The target is a polymerase X family protein from the Parcubacteria group, possibly a single domain of it.

Target sequence: MVDYAINREIAELFRQKAEQFRSKQGESSFFRARAYTRAADAIDHLEESLSDMYRRSWIAGMQKIDGIGPRIARDIERELVRRGITR

Starting nanobody, numbered sequentially rather than by an antibody scheme: DVQLQESGGGLVQAGGSLRLSCAASGSLSSVDAAGWWRQAPGKEREFVARIDNNGNINLADSVKGRFTISIDSAENTLALQMNRLKPEDTAVYYCFAVTKRVYWGQGTQVTVSS

The predicted pose of the binder on its target:
């Protein structure tokens, strides 16, 4: 398994987001918490860094990952861009 | 497990400087990455700076040119030099280190007055 620190940093952020939504009431918050948890788990199982994947195929490559839909892919992009990671 | 403790926070006027330090219980040279996040009141925690085990540095756009991140291997500390501070830099600053998981410090308050 290739160990990419950036993937773990973003997965940790998503687990924090999931916990925030779990502390709220409502069906929408439950589904958002579940979505971020699934995304964090998917990121942990990647065999490529999110930065390398983004440089190669932008958000389109990320959306091909089971558990990463359009909203989550944009969240990943935002975190990579904040870190100065672009094509 | 890595335990992290921040220091160096405080109150400073706009335009001033602060140097944050983060002491680690395990060797910082053996982590995959280390860095700083910050959280302002009512906002989500946001990335500030990181350095990886190859020496590559990433800085948030909002702090580029003003903040510098470094590791002192002899003292086993991570440092964040913050220059030309602005009121929008006011936040609790958390250091982090990455191994098989992400470890966080307890945070240190930085307050920049106008």
């Amino acid at each position: 398994m290739v160990d990419y620190a950036i993937n773990r940093e973003i997965a940790e952020l998503f687990r924090q987001k999931a916990e925030q939504f779990r502390s709220k009431q409502g069906e929408s918050s439950f589904f958002r918490a579940r979505a971020y948890t699934r995304a964090a788990d998917a990121i942990d199982h990647l065999e490529e860094s999110l930065s390398d994947m983004y440089r190669r195929s932008w958000i389109a490559g990320m959306q091909k990952i089971d558990g990463i839909g359009p909203r989550i892919a944009r969240d990943i992009e935002r975190e990579l861009v904040r870190r100065g990671i672009t094509r | 497990d890595v335990q992290l403790q921040e220091s160096g926070g405080g109150l400073v006027q706009a335009g001033g400087s602060l140097r944050l330090s983060c002491a680690a219980s395990g060797s910082l040279s053996s982590v995959d990455a280390a860095g700083w996040w910050r959280q302002a009141p009512g906002k989500e925690r946001e990335f500030v700076a990181r350095i990886d085990n190859n020496g590559n540095i990433n800085l948030a756009d909002s702090v580029k040119g003003r903040f510098t991140i470094s590791i002192d291997s002899a003292e086993n500390t991570l440092a964040l030099q913050m220059n030309r501070l602005k009121p929008e830099d006011t936040a609790v600053y958390y250091c982090f280190a990455v191994t098989k998981r992400v470890y966080w410090g307890q945070g240190t308050q930085v307050t920049v007055s106008s």

All structures and binding effects here are computational predictions that experiments would have to confirm.

Round 1 made the replacement S30N in the nanobody's CDR1, where the serine had no lasting contact with the target. The variant ranked level with the starting design and was not kept. N30 found no partner either, which probably explains the tie, although elsewhere the binder's R45 and R50 came to rest against target Q16 and I6, respectively.

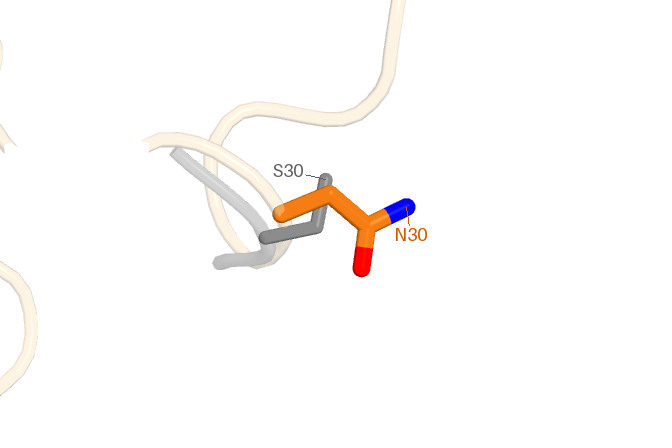
S30N, with no target residue near enough to draw; close-ups show old side chains in gray, new ones in orange and target residues in blue. These views use one predicted model apiece and draw its polar contacts as dashes; the discussion ignores those that don't recur across predictions.

Round 2 tried V98W/K100Q in CDR3. V98 had nestled against target A5, R8 and E9, while K100 only grazed R8. The pair scored far below the starting design. No reliable binding geometry emerged. Tryptophan may have been too large for the valine's space, but its effect could not be separated from that of the glutamine.

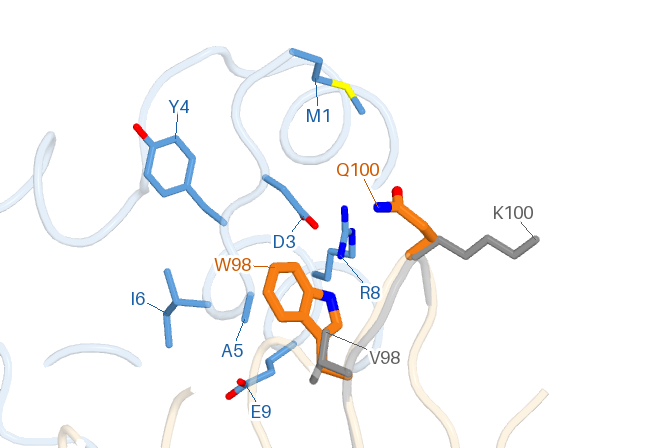
V98W/K100Q overlaid on the earlier pose, with target residues including A5, R8 and E9.

Round 3 combined D32E/R101K/V102I. In CDR1, D32 had formed a salt bridge with target R8; in CDR3, R101 brushed R8 and V102 lay against R8 and E12. This variant ranked worse, and its placement on the target was uncertain. Each replacement preserved charge or hydrophobicity, so side-chain shape around R8 may have mattered.

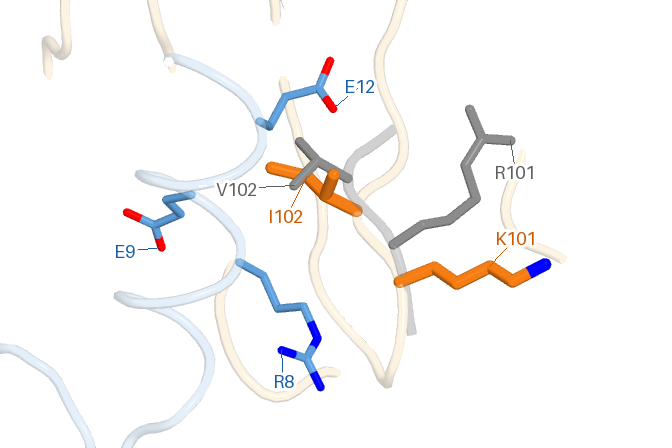
R101K and V102I beside target R8, E9 and E12.

In round 4, F96K replaced a CDR3 phenylalanine that had leaned on target E9. It was predicted to destabilize the complex severely, and the binder could not be placed reliably. A lysine near a glutamate looks attractive, but burying a charge is costly, and this position probably needed a nonpolar side chain.

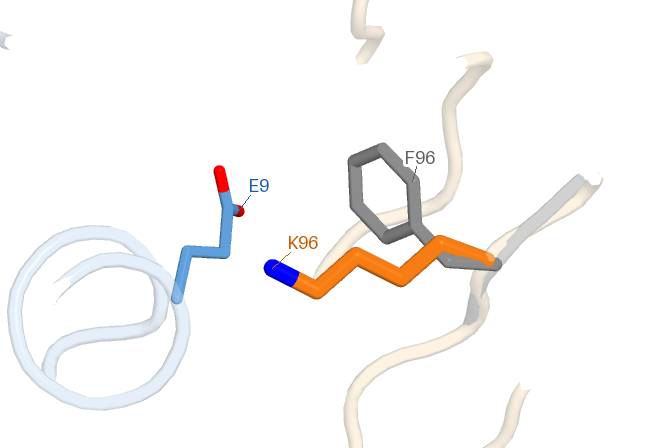
F96K overlaid on the earlier pose, beside target E9.

Round 5 tested R50V in CDR2, removing an arginine that both lay against target E9 and formed a salt bridge with it. The score was essentially unchanged, and the replacement was dropped. The binder adopted another pose, with V50 skimming target residues V81 through G84. The tie therefore said little about the bridge's worth in the original arrangement.

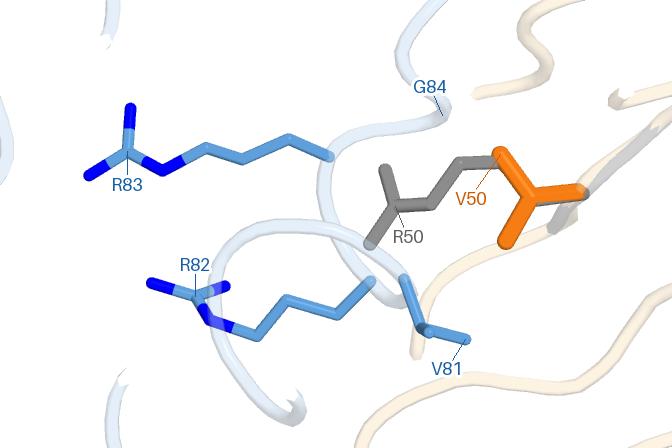
R50V near target V81, R82, R83 and G84, with the old binder overlaid on the new pose.

Round 6 brought together R50F/F96K/R101W, altering two binder residues that met target E9 and one at the fringe of R8. The result was far inferior by the score, with no dependable pose. F96K had done similar damage alone, so little could be learned about the two new aromatic residues, except that they did not rescue it.

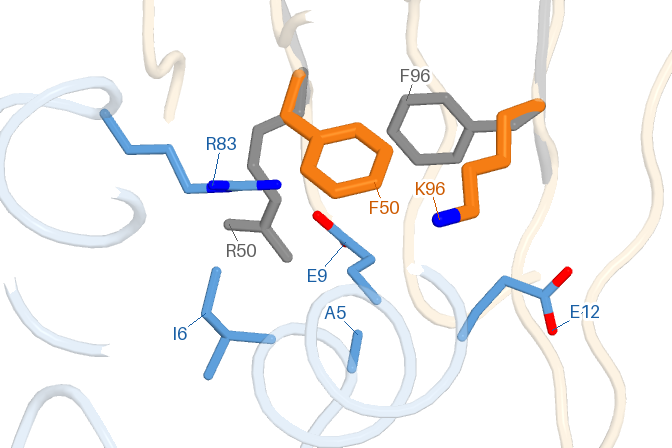
R50F and F96K overlaid on the earlier pose, with target A5, I6, E9, E12 and R83.

Round 7 paired D52E/V102L. D52, in CDR2, had no consistent target partner, while V102 sat against target R8 and E12. The pair ranked far worse than the starting design. The binder's position was left unresolved, and the contacts offered no explanation for such a large response to mild replacements.

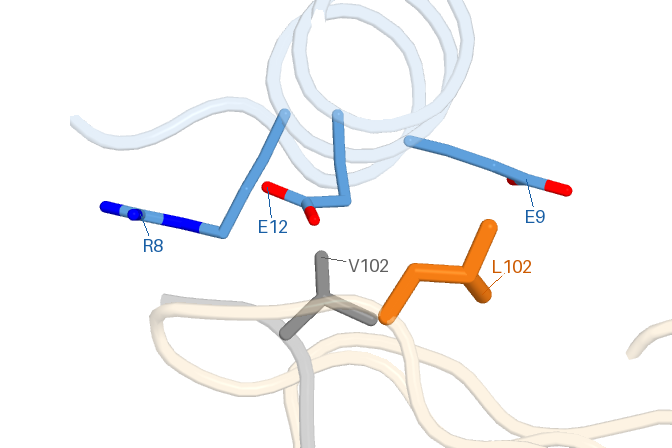
V102L beside target R8, E9 and E12.

Round 8 made F96I, again exchanging the ring that rested on target E9. It scored about even with the starting design and was not adopted. I96 only just reached E9, and binder R50 now lay near the similarly charged target R83. Taken with F96K, this suggested that nonpolar character mattered more here than the ring itself.

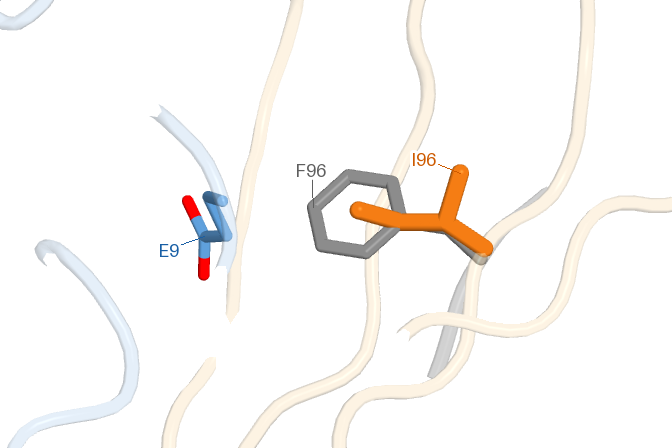
F96I beside target E9.

In round 9, A34S added a hydroxyl to a CDR1 residue with no regular target contact. The ranking hardly moved, leaving the starting design in place. The serine also stayed clear of the target and was apparently small enough to be accommodated.

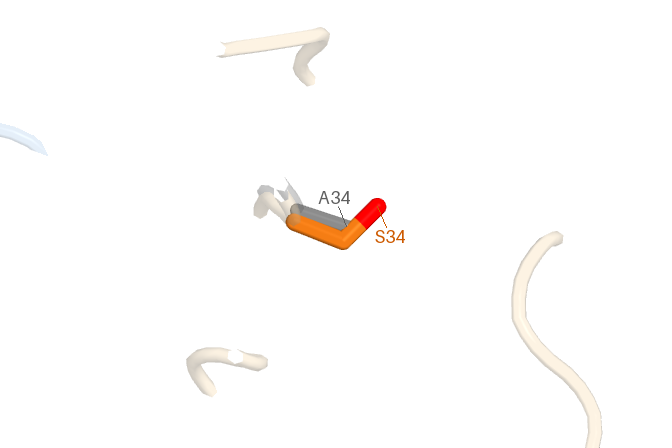
A34S, with no target residue near enough to draw.

Round 10 introduced R50E, reversing the charge of the binder residue bridged to target E9. It scored far below the starting design and yielded no credible pose. Repulsion between the two glutamates was the likely cause, which would explain why an uncharged valine had been tolerated, albeit in another pose.

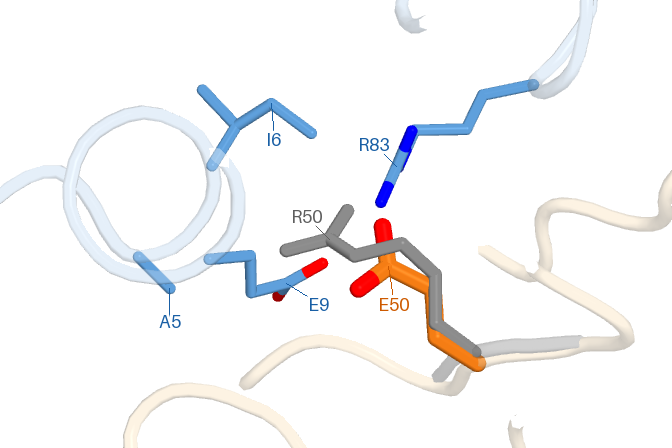
R50E overlaid on the earlier pose, with target A5, I6, E9 and R83.

Round 11 tried D32W/V102L, exchanging the aspartate paired with target R8 and the valine lying against R8 and E12. The combination was predicted to stabilize the complex greatly and became the best design so far. The pose shifted. W32 spread across target D3, A5 and R8, while L102 fitted against E12, L13 and Q16 and hydrogen-bonded to Q16 through its backbone.

The binder's framework adjusted too: W37 and F47 gained contact with target R82, and E44 switched its salt bridge from target K17 to R78. Binder N58 lost its hydrogen bond to the backbone of target R83, and binder V98 left target A5. Broader nonpolar coverage of the helical surface plausibly outweighed these losses and that of the R8 bridge. Since V102L had also been part of the poorly ranked round 7 variant, any benefit from it seemed to depend on the accompanying replacement.

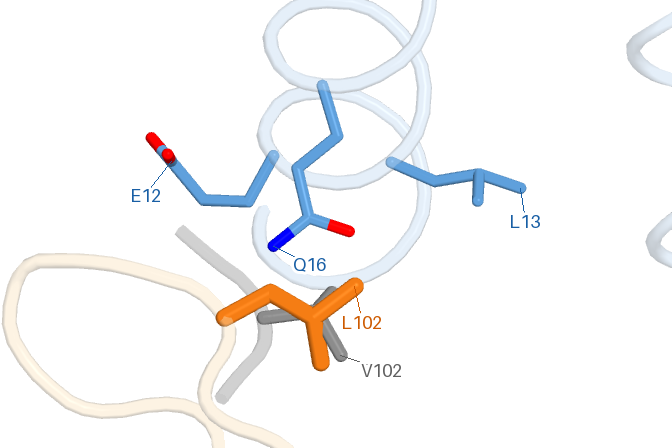
V102L against target E12, L13 and Q16, with the old binder overlaid on the new pose.

Round 12 added V98E/R101Y to that design, in which V98 contacted target R8 and E9 and R101 lightly touched E12. The variant ranked worse. It bound in a different modelled pose, with E98 forming a salt bridge to target R34 and Y101 just reaching the same arginine. An acid beside target E9 may have disfavored the previous arrangement, though neither replacement was tested alone.

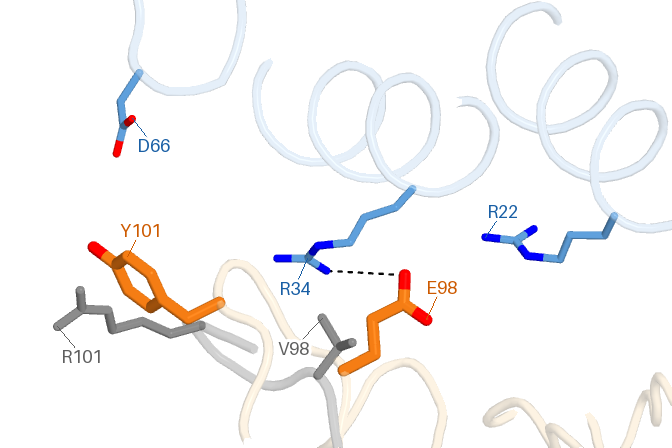
V98E/R101Y with target R22, R34 and D66, the old binder overlaid on the new pose.

Round 13 made V31F/D52E/L59P. D52 now rested against target A5, whereas V31 in CDR1 and L59 in CDR2 had no persistent target contacts. Scoring above the round 11 design, this became the best design so far. E52 still met A5, and F31 and P59 remained off the target, so the contacts did not explain the gain. An effect on loop conformation was possible, but no single replacement could be credited.

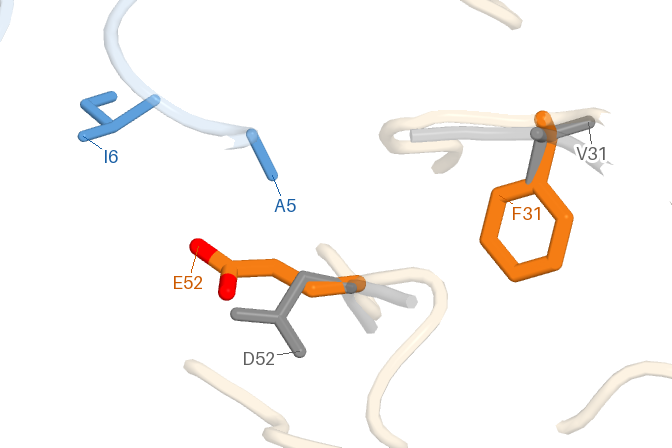
D52E and V31F, with target A5 and I6.

Round 14 tested A34T, at a binder position that still made no steady contact with the target. It proved far inferior by the score. T34 gained no target partner either. Serine had been tolerated in the starting design, so threonine's extra methyl group may have crowded neighboring binder residues.

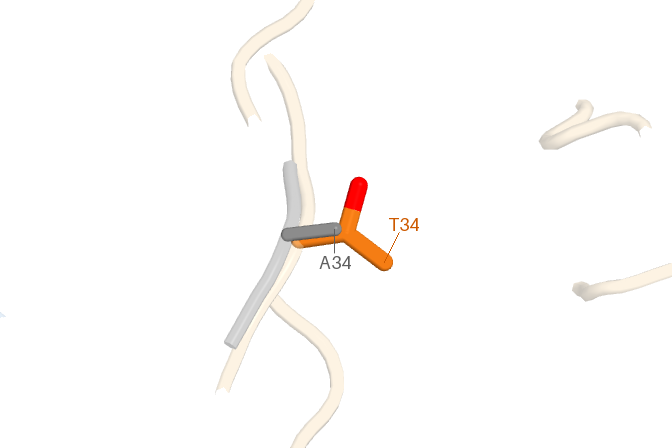
A34T, with no target residue near enough to draw.

In round 15, W32Y replaced the tryptophan covering target D3, A5 and R8. The variant ranked better and took over as the best design so far. Y32 retained A5 and R8 but gave up D3, and a salt bridge between binder R101 and target E19 disappeared. Those losses did not account for the improvement; perhaps the smaller ring fitted more comfortably while still offering a flat face to R8.

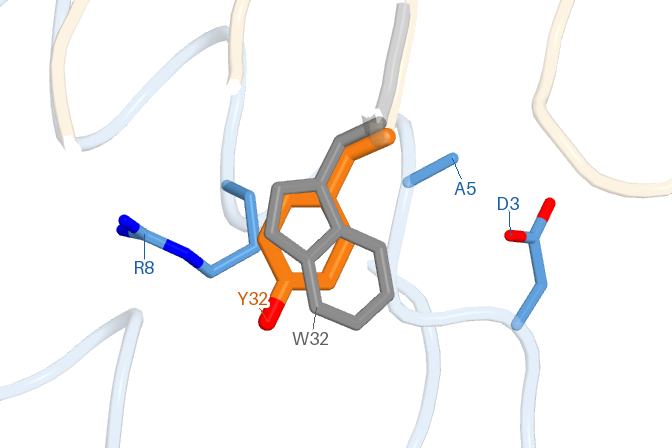
W32Y beside target D3, A5 and R8.

Round 16 combined Y32T/R50N/K100D. Y32 had lain against target A5 and R8, and the backbone of K100 had hydrogen-bonded to R8. R50 had bridged to target E9 while touching the positively charged R83. The variant scored far below the best design so far. In its altered pose, T32 had no stable contact, N50 hydrogen-bonded to the backbone of target R82, and the backbone of D100 bonded to target R78. Giving up the ring and the E9 bridge together probably undermined the earlier fit.

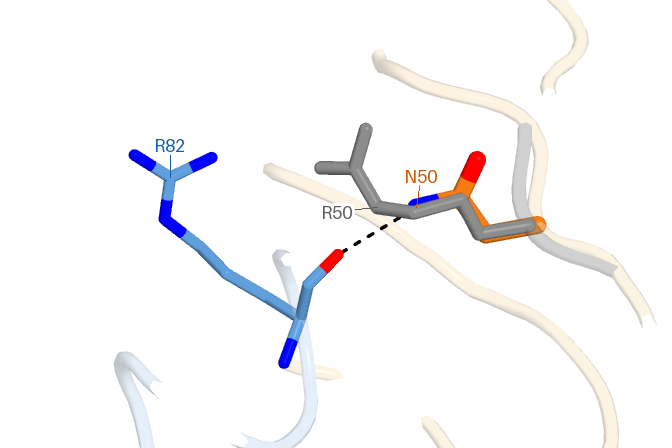
R50N near target R82, with the old binder overlaid on the new pose.

Round 17 tried Y32F/V98E/L102T. Y32 had covered target A5 and R8, V98 had met R8 and E9, and L102 had engaged E12, L13 and Q16. A severe destabilization of the complex was predicted, and no trustworthy pose was found. Making two nonpolar CDR3 contacts polar seemed a likelier cause than removing the tyrosine hydroxyl, although the three effects were not separated.

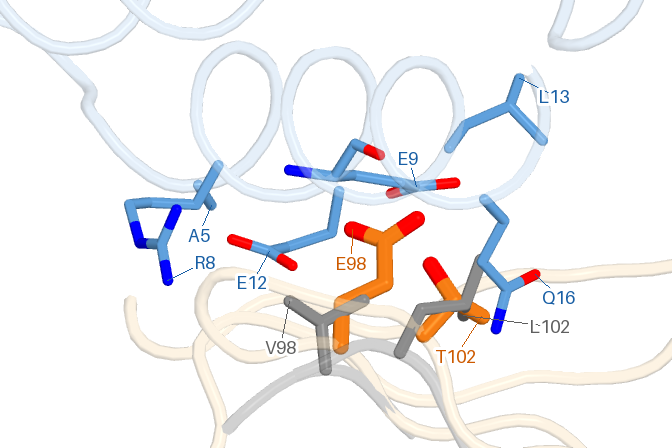
V98E and L102T overlaid on the earlier pose, with target A5, R8, E9, E12, L13 and Q16.

The best design overall came from round 15 and carried V31F/D32Y/D52E/L59P/V102L. It ranked far better than the starting nanobody, and its interface was predicted with confidence.

Final sequence: DVQLQESGGGLVQAGGSLRLSCAASGSLSSFYAAGWWRQAPGKEREFVARIENNGNINPADSVKGRFTISIDSAENTLALQMNRLKPEDTAVYYCFAVTKRLYWGQGTQVTVSS

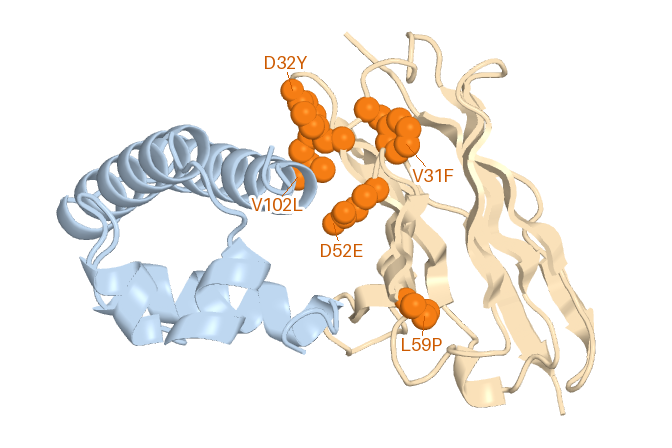
The final complex, with the target in pale blue, the binder in pale orange and side chains that differ from the start as orange spheres.

For this target, the predictions favored a binder that covered the helical stretch from A5 to Q16 with well-fitted, largely nonpolar side chains. On the binder, that meant an aromatic residue at 32, preferably tyrosine, over target A5 and R8; a nonpolar residue at 96 against E9; valine at 98 against R8 and E9; and, alongside the aromatic 32, leucine at 102 against E12, L13 and Q16. Binder R50 supplied a positive partner for target E9, while W104 and the backbones of K100 and L102 provided hydrogen bonds to target Q16 or R8. At the target's other contact patch, the binder's framework residues W37 and F47 lay against R82 and R83 and its E44 paired with R78, though these positions were never varied.

The predictions argued against lysine at binder position 96, glutamate at 50 and threonine at 34. Less conclusively, because they came only in combinations, they also disfavored a bulky or acidic residue at 98 and threonine at 32 or 102.